Designing a minibinder against the PCI domain of eIF3 subunit A

The starting design is a 63-residue minibinder built from two helices, and it has no reliably predicted way of sitting on its target. That target is the PCI domain of eukaryotic translation initiation factor 3 subunit A from Cryptococcus neoformans var. neoformans serotype D.

Target sequence: HAERAGIVNDKASGCVLLSALAVPLGEVEVKQRLVALLNLPKTPTREALVQDAAAKHLKRVPADIRQIYKILEVDFEPTTASKVLAPLITSLSPEYQPYLPALRDVVLSRLLQALAQVYDSVTLSHILDLVKPLDNTPWATDMSSLEKFLVTACRRGDIRASVDHVAQTITFVSTPP

Starting binder sequence: MSESERRRRKAEIKAELARKYDEYKRKKHELKETGDVKKLQEYMNKALREMEELIDLAEKYDQ

Backbone model:
């Protein structure tokens, strides 16, 4: 069993870990609701897939991939995550770049989930300030793209929130109306 | 809407969800095999959104 881990090269291990991290957060919620509604057998969650991939591969992945994992899954800090992630995604090897759009969505969703735990409401400019270190990276976010992401994330169930486009604020909903 | 009508519509939605979820699992696997990460992610996001809309509708008939 250790023999199988020994034949996986560092690059392939990085792809496995990133693919697990790139699973949309909304898939977890949708699958849990489907299991309950349709009385289905429980399926592996994103968390289970990520834990399994990390157990098998984390020691072998390149250092930059290992750091991305730690930021996203171990110690996500909304005030510093963008600053730490920016150099990592900027220097990412070409074989990993197809995962970047999905990983951006995961990062933004985690940021919003973290803010929702602390605040009833935040301005969109505050969110832009938190992601400003990403402006020179493939994850650059302006007001228009942030608004599009928020609409999609709310529709998908990644966050429960209401966006006021005139006031440029987002209000987090702790319970349905 | 009557209770029997509500149950019937919910059952129709659940049948559609079961079909969509089976297709989702199959298509996700097929797209993973191609290695086209962008296409896989686009499909997953679209399919999850469609299923969530039906789940919301089915849950509305529970209330």
């Amino acid at each position: 069993h250790a023999e199988r881990a020994g034949i996986v090269n560092d690059k392939a291990s990085g792809c496995v870990l990133l693919s697990a991290l790139a699973v949309p957060l909304g898939e977890v919620e949708v699958k849990q609701r489907l299991v309950a509604l349709l009385n289905l057998p429980k399926t592996p969650t994103r968390e289970a897939l990520v834990q399994d991939a990390a157990a098998k591969h984390l020691k072998r992945v390149p250092a930059d991939i290992r750091q991305i994992y730690k930021i996203l899954e171990v110690d996500f800090e909304p005030t510093t995550a963008s600053k730490v992630l920016a150099p990592l995604i900027t220097s990412l090897s070409p074989e990993y770049q197809p995962y970047l759009p999905a990983l951006r969505d995961v990062v933004l969703s985690r940021l919003l989930q973290a803010l929702a735990q602390v605040y009833d409401s935040v301005t969109l400019s505050h969110i832009l300030d938190l992601v400003k270190p990403l402006d020179n990276t493939p994850w650059a976010t302006d007001m228009s793209s942030l608004e599009k992401f928020l609409v999609t994330a709310c529709r998908r169930g990644d966050i429960r929130a209401s966006v006021d486009h005139v006031a440029q604020t987002i209000t987090f909903v702790s319970t349905p109306p | 809407m009557s209770e029997s009508e509500r149950r019937r519509r919910k059952a129709e939605i659940k049948a559609e969800l079961a079909r969509k979820y089976d297709e989702y699992k199959r298509k996700k696997h097929e797209l993973k095999e191609t290695g086209d990460v962008k296409k896989l992610q686009e499909y997953m996001n679209k399919a999850l959104r469609e299923m969530e809309e039906l789940i919301d509708l089915a849950e509305k008939y529970d209330q």

However plausible they seem, the structures and binding effects described here are computed, not measured. Each step makes one change to the current lead, the best binder so far.

1. The change is Y24D, and the binder's predicted hold on the target loosens. In helix 1, a large aromatic side chain gives way to a short acidic one. Neither version settles into a dependable position, so contacts cannot explain the loss. Y24 stays.

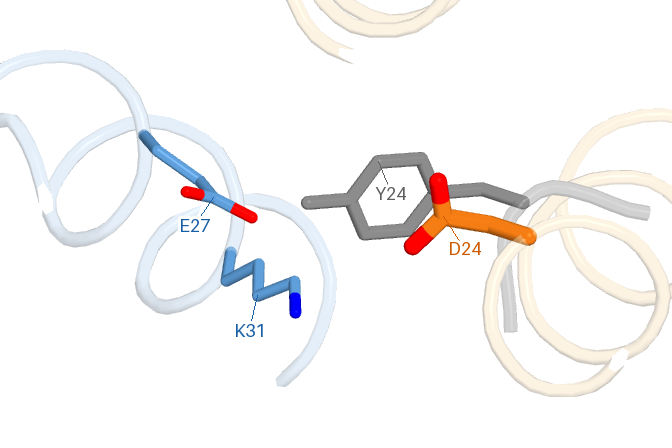
Y24D near target E27 and K31, with the old side chain in gray, the new one in orange and target residues in blue. Dashes in these pictures mark polar contacts in a single prediction; the discussion ignores those that don't recur across predictions.

2. Carrying E59F, the binder is expected to bind about as well as the current lead. An exposed ring replaces an acid near the end of helix 2, but the binder's placement remains uncertain. The change is dropped.

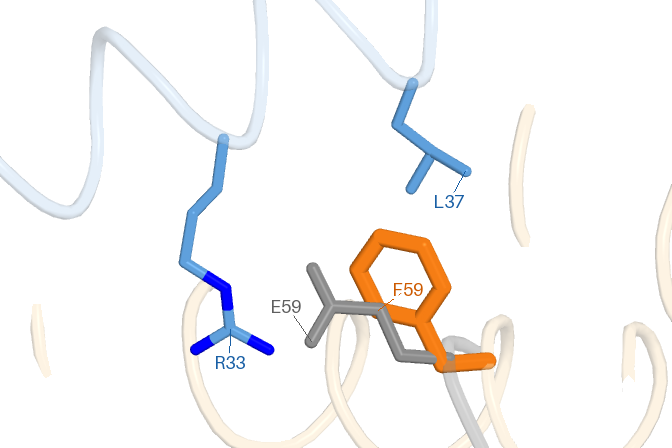
E59F, with target R33 and L37.

3. Relative to the current lead, K28R is predicted to bind worse. This helix 1 change keeps the positive charge but spreads it over a bulkier group. With neither version placed reliably, the cause is unclear, and K28 stays.

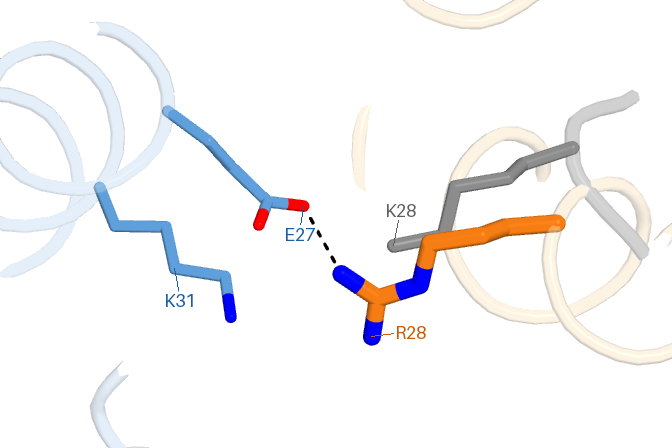
K28R, with target E27 and K31.

4. L17H gives a worse predicted binder. Histidine is more polar than leucine and less inclined to form a helix, which may matter here in helix 1, though there are no trustworthy contacts to judge by. The starting design remains the lead.

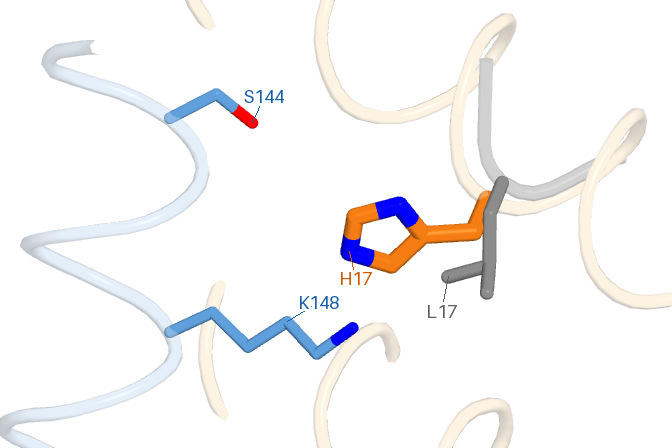
L17H, with the old binder overlaid on the new pose, and target S144 and K148.

5. The change is Q41F, and the modelled hold becomes far tighter. The binder now takes up a definite position, with F41 of helix 2 resting against target A22, P24, Y99 and A102. These form a largely nonpolar patch, which probably anchors an aromatic ring much better than a polar amide. Q41F is carried forward.

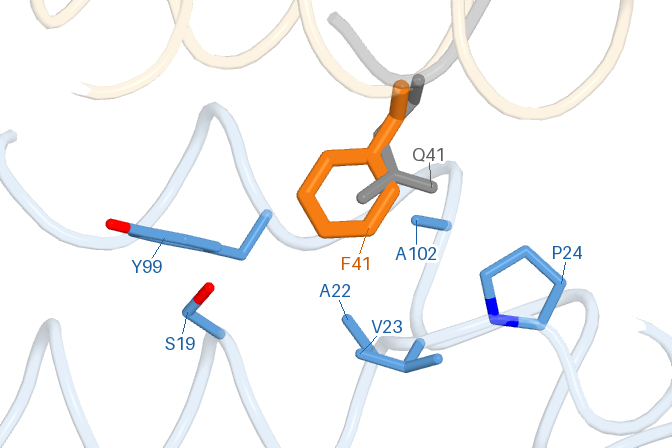
Q41F, with target S19, A22, V23, P24, Y99 and A102.

6. With E53Y, the computed interaction roughly matches that of the current lead. Neither glutamate nor tyrosine at this helix 2 position makes lasting contact with the target, which likely explains why such different chemistry matters so little. E53 stays.

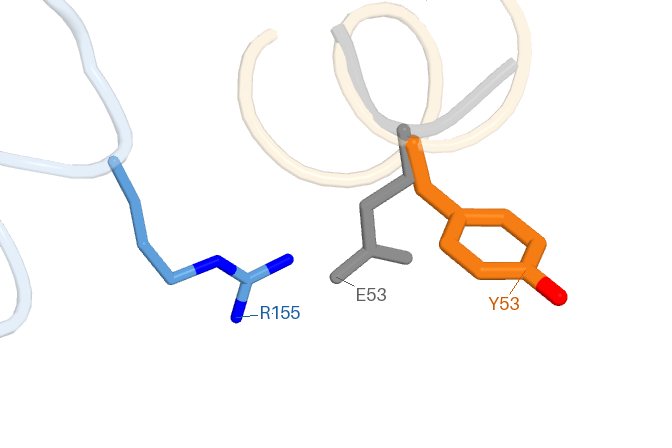
E53Y, with target R155.

7. Compared with the current lead, F41H is predicted to bind far worse. Histidine still touches target A102 and gains a hydrogen bond to target D105, but gives up A22, P24 and Y99. A polar bond is apparently a poor exchange for covering that nonpolar patch. F41 is retained.

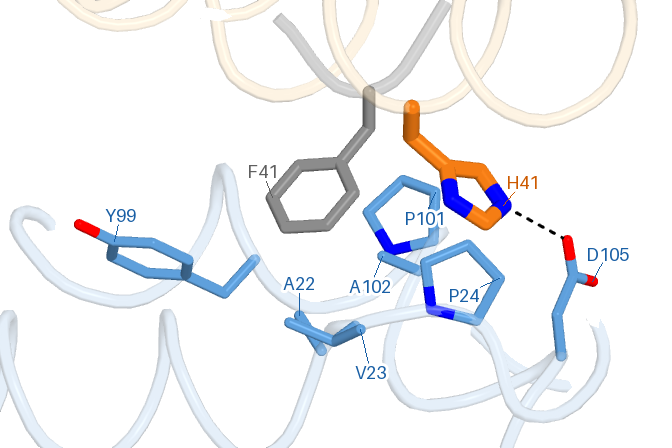
F41H, with target residues including A22, P24, Y99, A102 and D105.

8. V37A yields a better binder in the prediction. Alanine on helix 2 meets target P98 and Y99, just as valine does. Elsewhere, binder M44 gains contact with target V23, while binder F41 loses target P24. The smaller side chain may let the helix settle a little differently against the surface. V37A joins Q41F in the lead.

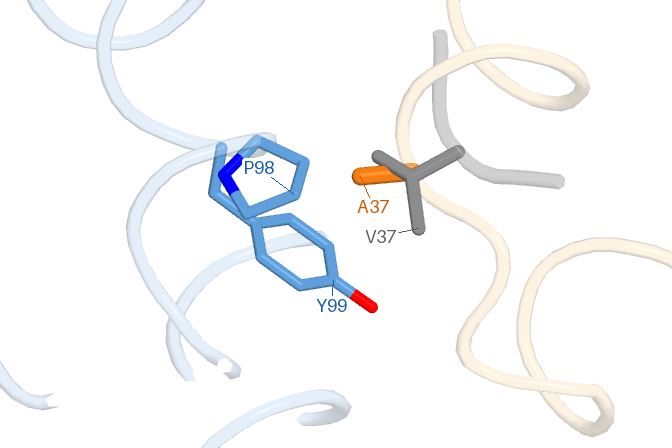
V37A, with target P98 and Y99.

9. The change is L48N, and the expected hold is far looser. In the current lead, L48 of helix 2 lies against target E27 and V30. With asparagine, the binder no longer has a well-defined position at all, suggesting that a short polar side chain cannot replace leucine's nonpolar packing. L48 stays.

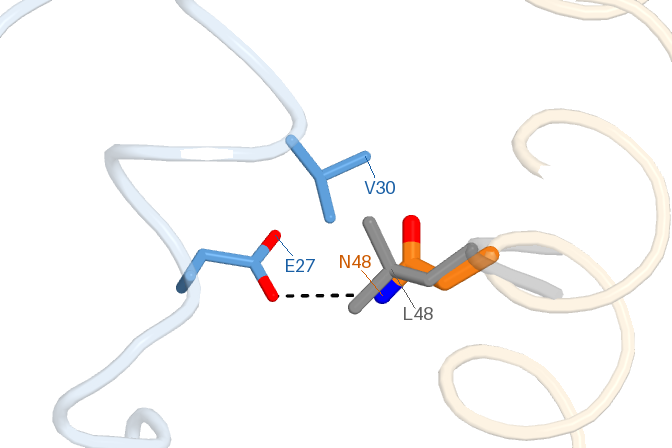
L48N, with target E27 and V30.

10. Carrying L48K, the binder forms a far weaker predicted interaction than the current lead does. Lysine could in principle pair with target E27, yet the packing against E27 and V30 again gives way to an uncertain placement. Together with the previous step, this points to a need for a hydrophobic side chain. The change is discarded.

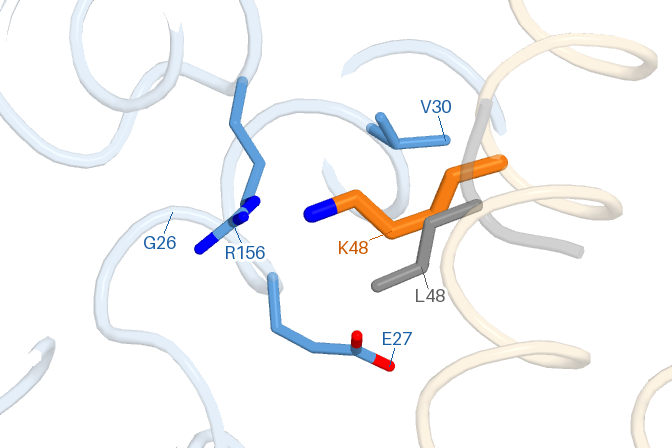
L48K, with target G26, E27, V30 and R156.

11. Relative to the current lead, E52R is predicted to bind better. On helix 2, glutamate forms a salt bridge with target R33. Arginine pairs instead with target E29, lies along V30, R156 and G157, and hydrogen bonds to the backbone of C154. Its reach seems to outweigh the cost of approaching the target's positive R33 and R160. Elsewhere, binder F41 regains target P24, and binder M51 and I55 pick up target V30, while binder L17 loses target L38 and binder I55 loses target L37. E52R is carried forward.

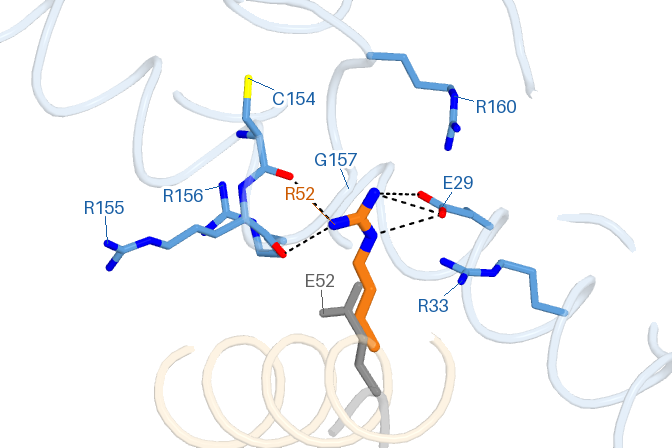
E52R, with target E29, R33, C154, R155, R156, G157 and R160.

12. L48I makes essentially no difference to predicted binding. Leucine now touches target P24, E27, V30 and R156, and isoleucine keeps these contacts except for trading V30 for G26. This supports the idea that the position needs nonpolar bulk but allows some freedom of shape. The lead keeps L48.

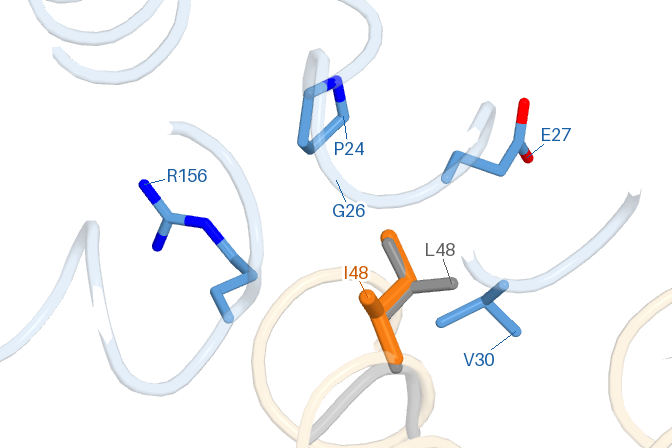
L48I, with target P24, G26, E27, V30 and R156.

13. The change is A18E, and the computed hold is neither clearly tighter nor looser. Alanine on helix 1 only grazes target L38, whereas glutamate leans against it. A charged side chain probably gains little from meeting a leucine. A18 stays.

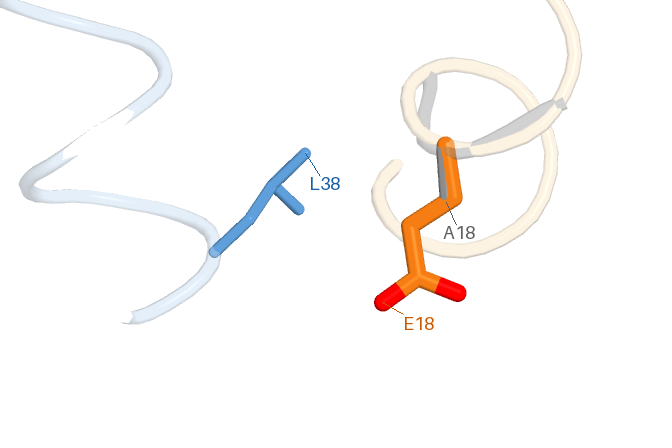
A18E, with target L38.

14. With K14F, the modelled interaction is far weaker than that of the current lead. Both side chains reach from helix 1 to target L37 and L38, and binder I55 even regains target L37. A ring beside leucines looks chemically reasonable, and the contacts do not account for the loss. K14 is retained.

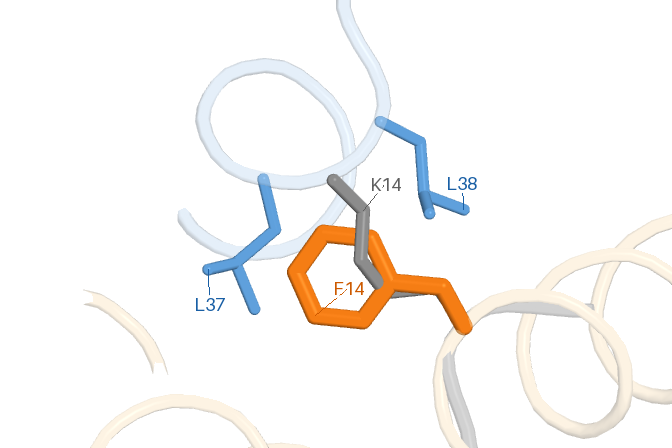
K14F, with target L37 and L38.

15. Against the current lead, N45Q is expected to bind about the same. Both amides on helix 2 touch target R156, but the longer glutamine hydrogen bonds to target D105 instead of R156. Binder R49 also gains contact with target R156, while binder F41 loses target P24. These exchanges appear to balance, and N45 stays.

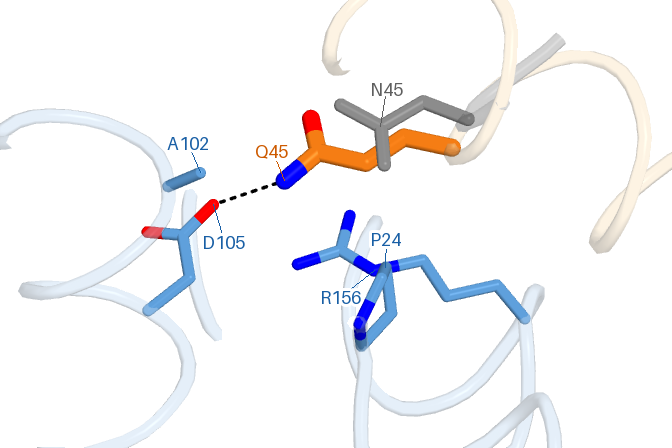
N45Q, with target P24, A102, D105 and R156.

16. F41L makes a far worse predicted binder. Leucine keeps target A22, Y99 and A102 but misses P24. Binder N45 also loses its hydrogen bond and packing with target R156, and binder I55 leaves target V30. Losing P24 is unlikely to be the whole cause, since steps 8 and 15 tolerate it. More probably, phenylalanine's broad, flat ring helps seat the whole helix. F41 stays.

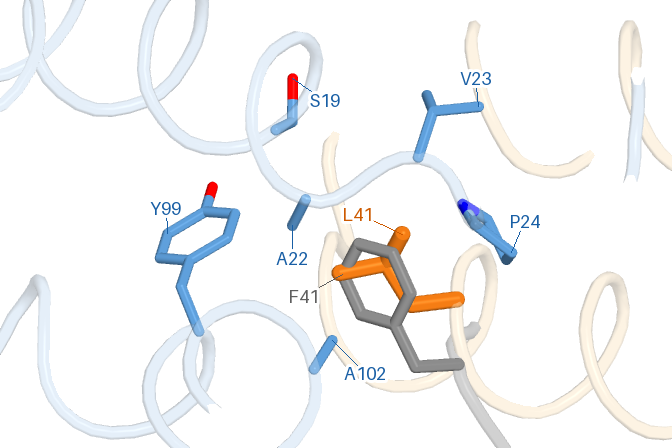
F41L, with target S19, A22, V23, P24, Y99 and A102.

The best design overall carries V37A, Q41F and E52R. It is predicted to bind far better than the start, and its interface is modelled with confidence.

Final binder sequence: MSESERRRRKAEIKAELARKYDEYKRKKHELKETGDAKKLFEYMNKALREMRELIDLAEKYDQ

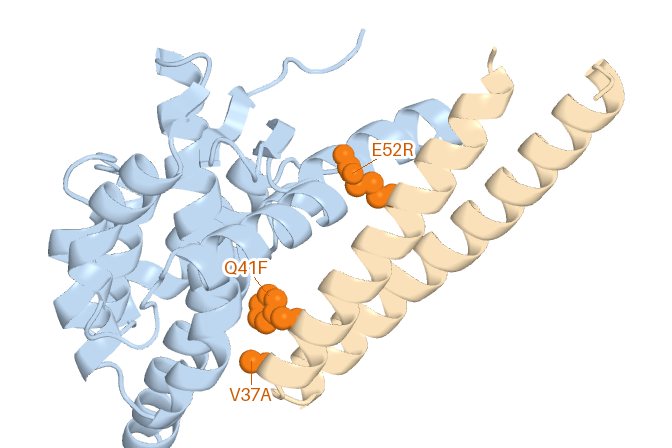
The whole final complex, with the target in pale blue, the binder in pale orange and side chains that differ from the start as orange spheres.

The predictions favor a binder anchored by nonpolar side chains on helix 2. Position 41 does best with phenylalanine against target A22, P24, Y99 and A102. Position 48 calls for a branched hydrophobic residue, leucine or isoleucine, near target P24 and E27. Alanine is preferred to valine at 37, beside target P98 and Y99, and arginine to glutamate at 52, where it reaches target E29 and the C154 backbone. Either amide serves at 45. Binder M44, M51 and I55 add packing, and binder D56 and E59 form salt bridges with target R33, though no step tests these contacts in a reliably placed design.

On helix 1, the predictions favor keeping K14 against target L37 and L38, L17 against target L34, and Y24 and K28 at target E27, where they make a hydrogen bond and a salt bridge respectively. These final contacts suggest, in hindsight, that aspartate at 24 would face a like charge and histidine at 17 a nonpolar surface. The changes to avoid are polar or charged residues at 48, polar or smaller ones at 41, and K14F, L17H, Y24D and K28R.